# A minibinder against a Blastopirellula BON domain-containing protein

Target sequence: MSAADRCLELANRVRHALELLGYPDLNHISCEASSTDEITLRGSTNSLYLRQAAHAVAQHVPGVQKVRNRIVVLDSAQPAV

Starting binder, 86 residues: SKKKMKVVKKMKRIAKKAAKKDIKSKKARKKALKEIDKIAKEAADDVKKGRNPMALVNMLVRLIKLLPPYMPEEAMGRFAYDISNN

This is the structural model for those sequences.
């Protein structure tokens, strides 16, 4: 199995794990393997909790040794007027 | 796998501490603590059997879905950070 195939399988495994959380905000978070054992998460969310939850889940996926969290937490400054 | 069992015990301990601290209703807290014990037991069984490579992910997902309705976002962020910090 090639290294590219291992990276793709790792990224797919992480994406599946994030889907198990069931939060719609996480559906738009990209998961890319930057090596055969390193995952980078990118995207945005209004929730610090969801950024940390995505990181924690990715960290425990089999084969993941390191998570680079590039998710941006957007400040929800618009009040519910 | 003794390493994975240590993680199960850590997740259980962190989740129970959070439930005791942040769930105010005695009835809801007691129910949450029982559910945490169940989740941890099932995860431990999966780890011991070695047939579910996603056992830790499944445990974590179940805990993350269980606790947030009762806690402020900051507390849940700290919970998730503590679990991810090896």
């Amino acid at each position: 199995m090639s290294a590219a195939d291992r990276c793709l399988e790792l990224a797919n495994r992480v994406r599946h794990a994030l889907e198990l959380l069931g939060y719609p905000d996480l559906n738009h978070i990209s998961c890319e393997a930057s090596s055969t054992d390193e995952i980078t998460l990118r995207g945005s969310t209004n929730s610090l909790y969801l950024r940390q939850a995505a990181h924690a889940v990715a960290q425990h996926v089999p084969g993941v040794q390191k998570v680079r969290n590039r998710i941006v937490v957007l400040d929800s400054a618009q009040p519910a007027v | 796998s003794k390493k994975k069992m240590k993680v199960v015990k850590k997740m259980k301990r962190i989740a129970k501490k959070a439930a005791k601290k942040d769930i105010k209703s005695k009835k809801a807290r007691k129910k949450a603590l029982k559910e945490i014990d169940k989740i941890a037991k099932e995860a431990a069984d999966d780890v011991k059997k070695g047939r579910n490579p996603m056992a830790l992910v499944n445990m974590l997902v179940r805990l993350i879905k269980l606790l947030p309705p009762y806690m402020p976002e900051e507390a849940m962020g700290r919970f998730a950070y503590d679990i991810s910090n090896n």

## The site

The target is a BON domain-containing protein from Blastopirellula, possibly a single domain of it. The starting binder lays helices 3 and 4 over a largely nonpolar, helical surface that includes target Leu20, Leu21, Ala53, Ala56 and Val57. Target Tyr49 and Gln52 lie toward one end, and target His60, Val61 and Pro62 toward the other.

All structures and binding effects here come from computer prediction, not from experiments. Each mutant is built on the incumbent, the best design so far, and compared with it. Residues belong to the binder unless marked as the target's.

## The loop and the face around target Tyr49

The first mutant swaps Met54 to Glu and Ile64 to Ser. Met54, in a loop, rests on target Pro62, while Ile64, in helix 3, covers target Leu21, Tyr49 and Ala53 and has a backbone hydrogen bond to that tyrosine. Predicted affinity is much lower, and no reliable complex forms in the model. Both swaps replace nonpolar contacts with polar groups, a plausible cost, though their shares are unknown.

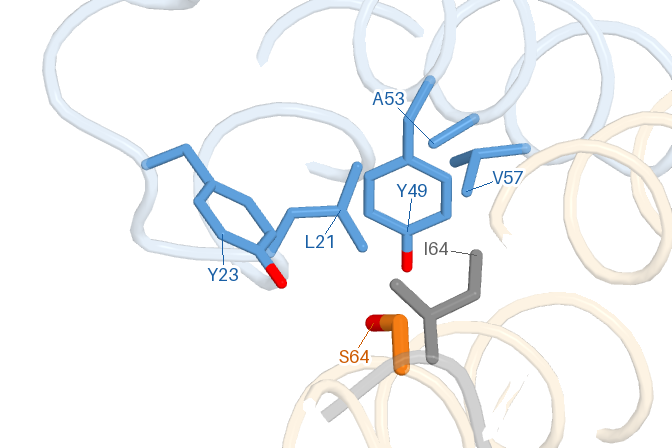
Ile64 to Ser, overlaid on the earlier pose near target Leu21, Tyr49 and Ala53, with the old side chain gray, the new one orange and target residues blue. Throughout, dashed lines are the polar contacts of just the one model drawn; the discussion ignores those that don't recur across predictions.

In helix 4, Ala80 to Tyr is paired with Tyr81 to Trp. Ala80 sits against target Gln52, which Tyr81 only grazes. This mutant is a much better predicted binder and becomes the incumbent. Tyr80 spans target Tyr49, Gln52 and Ala53, while Trp81 remains marginal. Hydrogen bonds appear from the Gly77 backbone to target Gln52 and from Ser84 to target Gln59, and Ile64 and Met76 leave target Tyr49. Filling the space beside a small alanine probably helps most, but neither swap is tested alone.

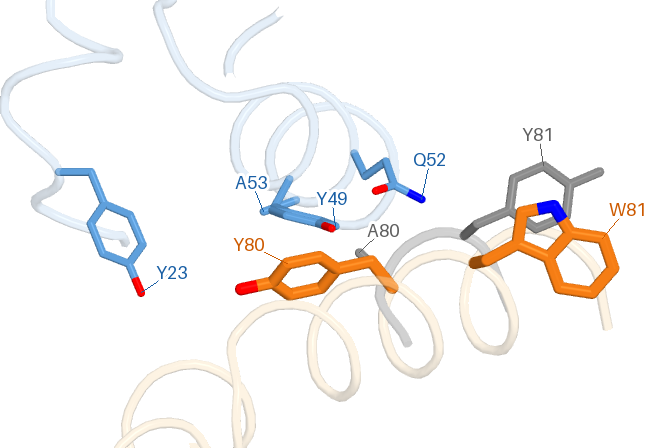
Ala80 to Tyr and Tyr81 to Trp beside target Tyr49, Gln52 and Ala53.

## Helix 1 and target His60

Met11 to Leu comes with Glu73 to Lys. Met11 reaches from helix 1 to target His60, and Glu73, in helix 4, lies on target Tyr49. The calculation strongly disfavors the pair. Leu11 holds no lasting contact, and Lys73 turns to target Pro79 and Val81, hydrogen bonding to the proline's backbone. These new contacts apparently do not replace the old ones.

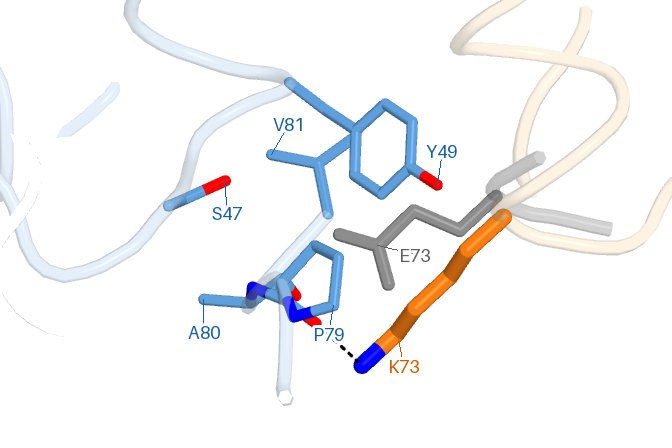
Glu73 to Lys among target Tyr49, Pro79 and Val81.

Another mutant combines Met11 to Leu, again at target His60, with Pro53 to Asn, a loop position that brushes target Pro62. It is a poorer predicted binder. Asn53 is as peripheral as the proline, and Leu11 only skims the histidine. A branched leucine may lack methionine's reach.

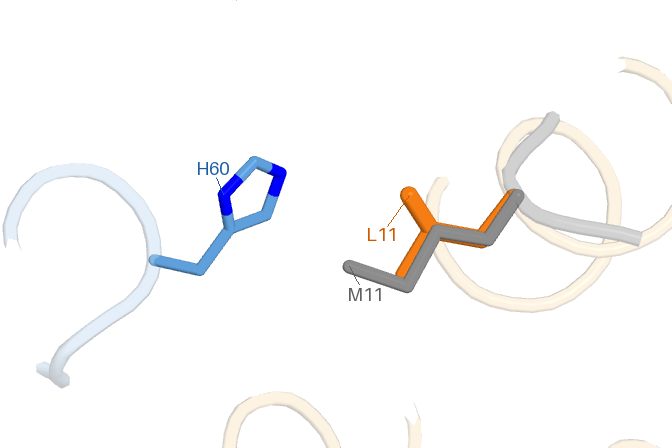
Met11 to Leu next to target His60.

Met11 to Ile changes the same histidine contact, alongside Val61 to Thr, where helix 3 meets target Leu20 and Leu21. Predicted affinity falls. Ile11 hardly reaches target His60, and Leu60 shifts toward it, away from target Ala56 and Val57. Thr61 keeps both leucine contacts, but its hydroxyl probably suits them less than a methyl does.

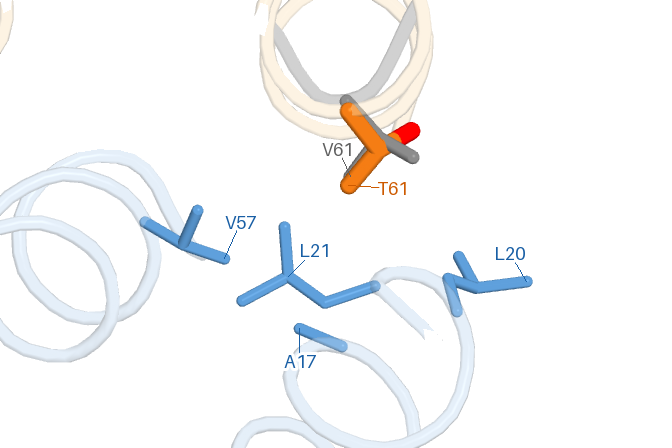
Val61 to Thr facing target Leu20 and Leu21.

Met11 to Asn puts an amide by target His60, and Tyr80 to Leu removes the ring lying on target Tyr49, Gln52 and Ala53. Predicted affinity is about unchanged, so the incumbent stays. Asn11 hydrogen bonds to the histidine, and Leu80 retains the tyrosine's partners. Each seems a workable substitute, unless their effects cancel.

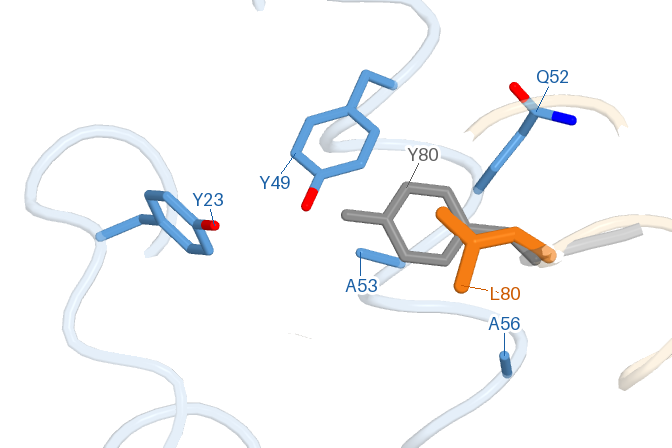
Tyr80 to Leu against target Tyr49, Gln52 and Ala53.

## Helix 3 and its neighbors

One mutant carries Met11 to Ile, Leu60 to Val, Glu73 to Leu and Trp81 to Tyr. Met11 touches target His60, Leu60 target Ala56 and Val57, Glu73 target Tyr49, and Trp81, faintly, target Gln52. The calculation disfavors it. Ile11, Val60 and Leu73 keep their partners, with Val60 adding target His60 and Leu73 target Val81, but Tyr81 loses touch. The hydrogen bonds to target Gln52 and Gln59 disappear, suggesting that helix 4 sits less well.

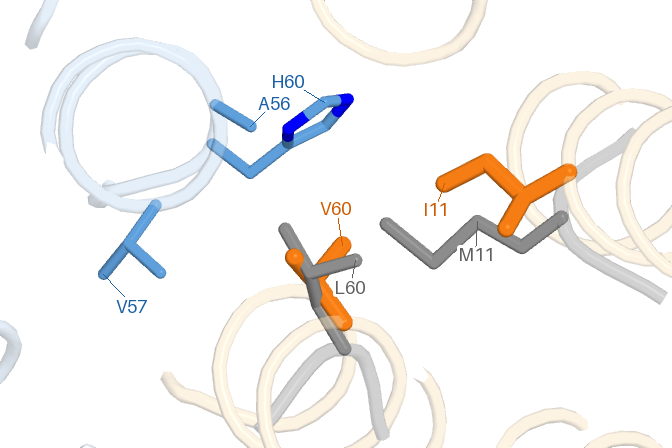
Leu60 to Val and Met11 to Ile near target Ala56, Val57 and His60.

Pro53 to Ala, Lys65 to Arg, Glu73 to Arg and Tyr80 to Phe arrive together. Pro53 grazes target Pro62, and Lys65 bonds to the backbone of target Leu20 while leaning on target Leu21. Glu73 and Tyr80 share target Tyr49, and Tyr80 also covers target Gln52 and Ala53. The result is an about equally good predicted binder and is not kept. Arg65 bonds to the backbone of target Leu21 instead, while the other positions keep their partners. In this pose, the Tyr80 hydroxyl and the negative charge at 73 appear dispensable.

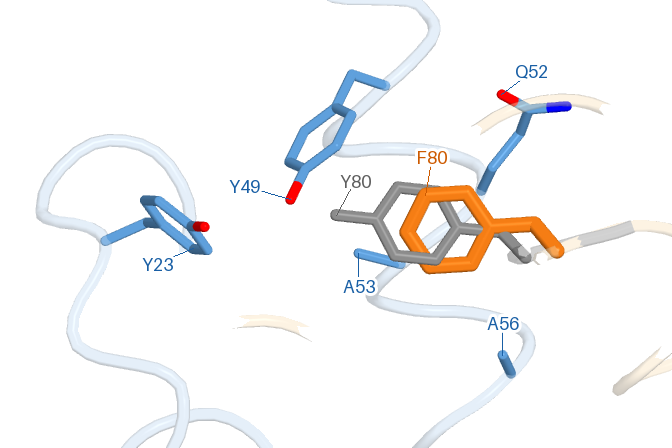
Tyr80 to Phe beside target Tyr49, Gln52 and Ala53.

The next set is Pro53 to Ala, Leu60 to Gly, Glu73 to Ala and Ile83 to Lys. Leu60 covers target Ala56 and Val57, and Glu73 target Tyr49. Pro53 lightly touches target Pro62, as Ile83 does target Ala56 and His60. This is a far poorer predicted binder, with no dependable pose. Glycine strips away a central side chain and tends to destabilize helices, making it a likely culprit, though a charge at 83 could also hurt.

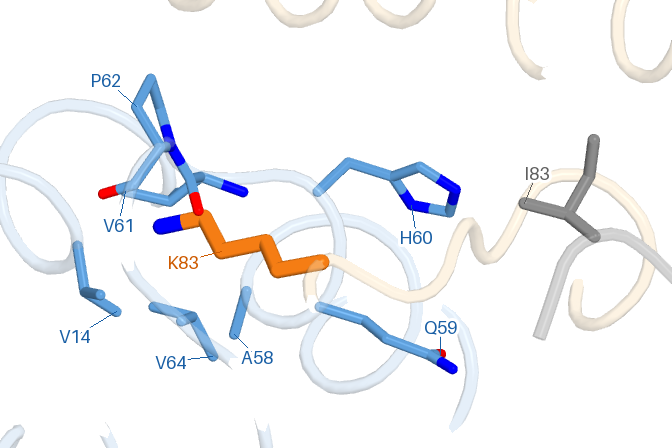
Ile83 to Lys, overlaid on the earlier pose near target Gln59 and His60.

Leu60 to Pro, Ile64 to Gln and Lys65 to Glu alter helix 3, joined by Glu74 to Arg. The first three face target Ala56 and Val57, target Leu21, and target Leu20 and Leu21, respectively; Glu74 just reaches target Tyr49. Predicted affinity drops sharply, and the model cannot place the binder with confidence. Proline probably disrupts the helix, and glutamate cannot donate lysine's hydrogen bond to a backbone carbonyl.

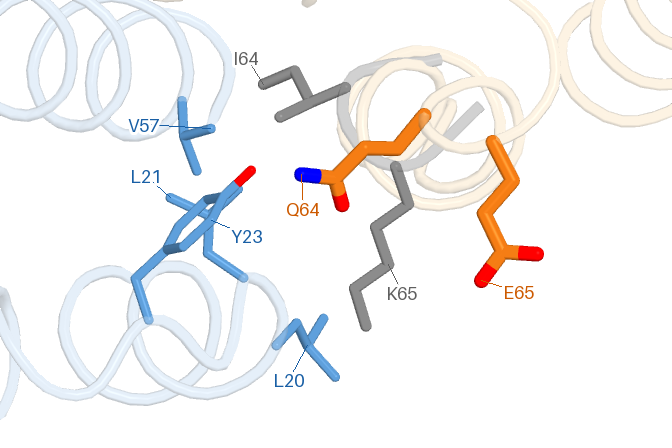
Ile64 to Gln and Lys65 to Glu, overlaid on the earlier pose by target Leu20 and Leu21.

Val7 to Arg, Pro53 to Ser, Val57 to Ile and Glu73 to Asp make up another mutant. Val7 and Pro53 skim target His60 and Pro62, respectively. Val57 nestles among target Ala17, His60 and Val61, and Glu73 meets target Tyr49. The calculation strongly disfavors the combination. Arg7 gains a hydrogen bond to the histidine and the others keep their partners, but the bonds from Gly77 and Ser84 go. The extra carbon of Ile57 may crowd a snug site.

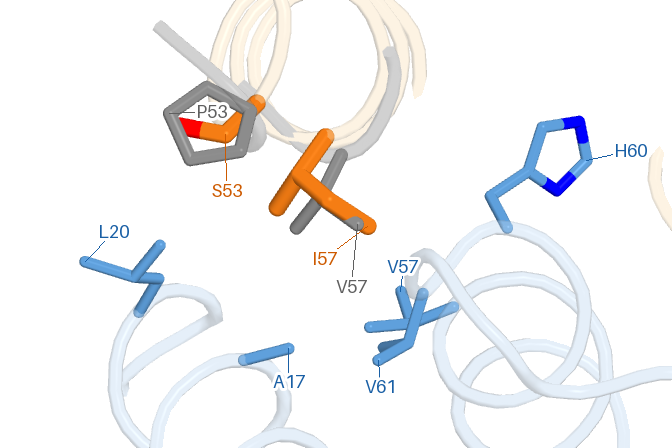
Val57 to Ile and Pro53 to Ser, with target Ala17, His60 and Val61.

## The rim and the loop

Glu42 to Lys, in helix 2, and Asn58 to Ile, in helix 3, change residues with no regular target contact. The calculation is essentially indifferent, and the incumbent stands. Lys42 stays clear of the target and Ile58 just brushes target Leu20, presumably too little to matter. The Gly77 bond to target Gln52 is lost without evident cost.

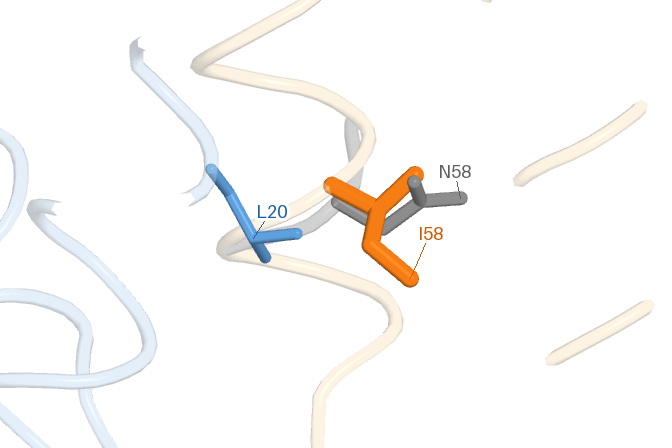
Asn58 to Ile near target Leu20.

Met11 to Gln and Met54 to Lys replace the methionines on target His60 and on target Ala17 and Pro62, respectively. Predicted affinity is far lower, with no trustworthy pose. Since an amide at 11 was tolerated earlier, suspicion falls on 54. Both charges tried there accompany a lost pose, suggesting that the spot needs a nonpolar residue.

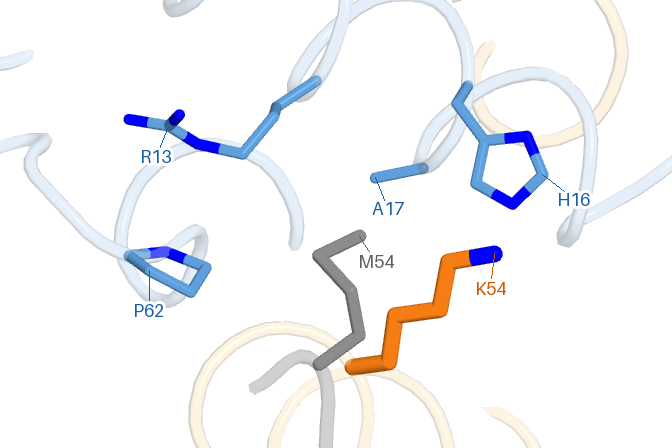
Met54 to Lys, overlaid on the earlier pose near target Arg13, Ala17 and Pro62.

Leu56 to Met and Glu73 to Met affect a slight contact with target His60 and a firmer one with target Tyr49. The mutant is a much poorer predicted binder. Both methionines keep those contacts, while the Gly77 and Ser84 hydrogen bonds are lost. The contacts do not explain so large a drop.

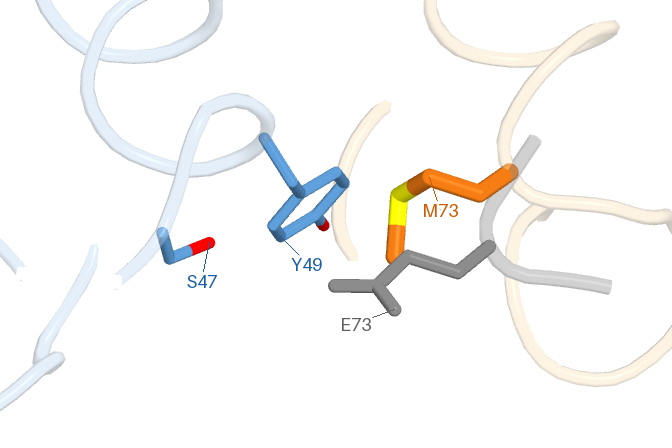
Glu73 to Met beside target Ser47 and Tyr49.

## Along helix 3 and toward target Leu21

Leu56 to Ala, Leu60 to Phe, Lys65 to Arg and Glu73 to Gln are made together. Leu56 skims target His60, Leu60 covers target Ala56 and Val57, Lys65 engages target Leu20 and Leu21, and Glu73 lies on target Tyr49. The calculation weighs heavily against them. Phe60 extends to target Leu21 and Arg65 keeps the backbone bond to target Leu20, but Gly77 and Ser84 lose their bonds. The bulky ring may wedge the surfaces apart.

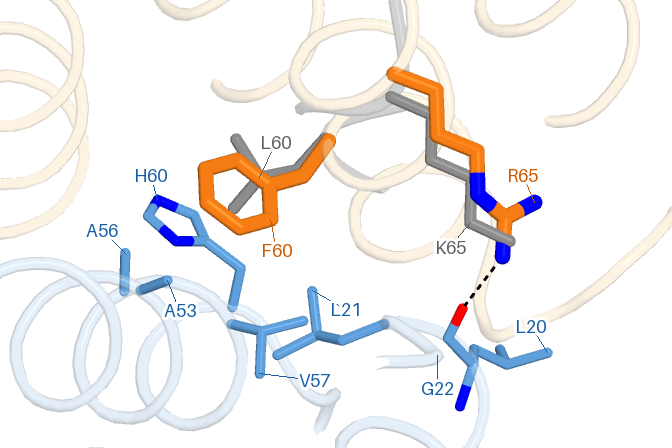
Leu60 to Phe and Lys65 to Arg, with target Leu20, Leu21, Ala56 and Val57.

Two conservative swaps, Val57 to Ile and Lys65 to Arg, involve the contacts with target Ala17, His60 and Val61 and with target Leu20 and Leu21. Predicted affinity is much lower. Ile57 keeps its neighbors and Arg65 bonds to the backbone of target Leu21. Lys10 and the Ile83 backbone gain bonds to target His60, but Met54 leaves target Pro62 and Leu60 leaves target Ala56. Arg65 also occurs in a neutral mutant, whereas both Ile57 mutants fare badly, which points to crowding at 57.

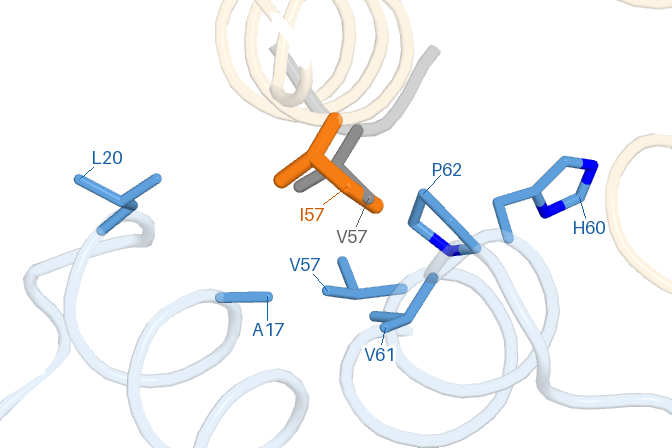
Val57 to Ile among target Ala17, His60 and Val61.

Glu35 to Lys, Ile64 to Ser, Pro68 to Arg and Glu73 to Pro form the next mutant. Glu35, in helix 2, and Pro68, in helix 3, have no stable target contact; Ile64 rests on target Leu21 and Glu73 on target Tyr49. This is a better predicted binder and becomes the incumbent. Arg68 hydrogen bonds to the backbone of target Leu21, and both bonds to and lies against target Tyr23. Tyr80 leaves target Tyr49 for target Tyr23 and Ala56, hydrogen bonding to Tyr23 as well. Pro73 stays on target Tyr49, Lys35 remains away, and Ser64 only grazes target Leu21 and Tyr23.

The small serine may make room for this network, though no swap is isolated. Its presence here also suggests that Glu54, or the different background, explains the first mutant's decline.

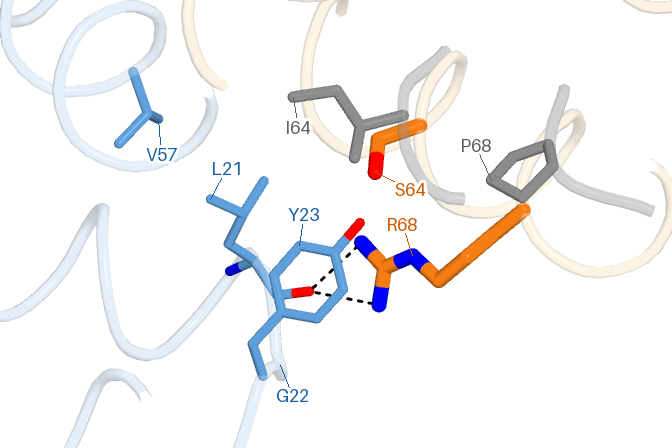
Ile64 to Ser and Pro68 to Arg beside target Leu21 and Tyr23.

## The resulting design

This incumbent is the best design overall, a far better predicted binder than the start, with a confidently modelled interface. It carries Glu35 to Lys, Ile64 to Ser, Pro68 to Arg, Glu73 to Pro, Ala80 to Tyr and Tyr81 to Trp.

Final sequence: SKKKMKVVKKMKRIAKKAAKKDIKSKKARKKALKKIDKIAKEAADDVKKGRNPMALVNMLVRLSKLLRPYMPPEAMGRFYWDISNN

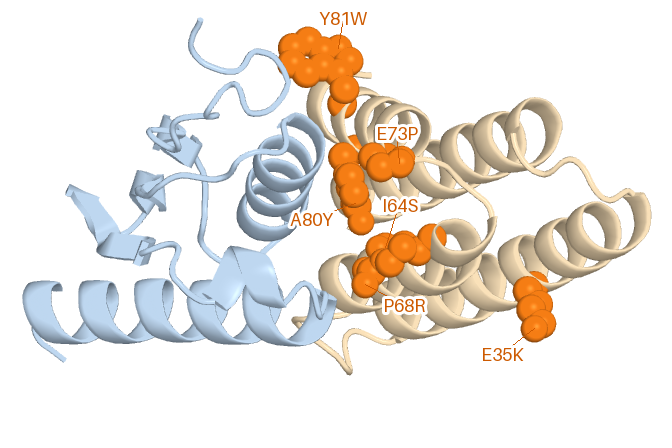
The whole final complex, with the target pale blue, the binder pale orange and side chains that differ from the start as orange spheres.

## What this target wants

The predictions favor a closely fitted nonpolar core: Met54 on target Pro62, Val57 by target Ala17, His60 and Val61, Leu60 on target Ala56 and Val57, and Val61 on target Leu20 and Leu21. Met11 serves at target His60, where a hydrogen-bonding Asn may also do.

They also favor a large side chain at 80, over target Gln52 and Ala53. Leu and Phe seem adequate in the earlier pose, but the final one uses the tyrosine's hydrogen bond to target Tyr23. Around the core, the favored design places donors at Lys65 and Arg68 for the backbone of target Leu20 and Leu21, and Ser84 for target Gln59. Pro73 meets target Tyr49, and Trp81 target Gln52.

Mutants with a charge at 54, Ile at 57, Thr at 61, Leu or Ile at 11, or any tested replacement of Leu60 are disfavored by the calculation. Because every swap comes with others, these are patterns rather than isolated effects. An added hydrogen bond at the rim does not rescue predicted affinity in mutants that also disturb the core.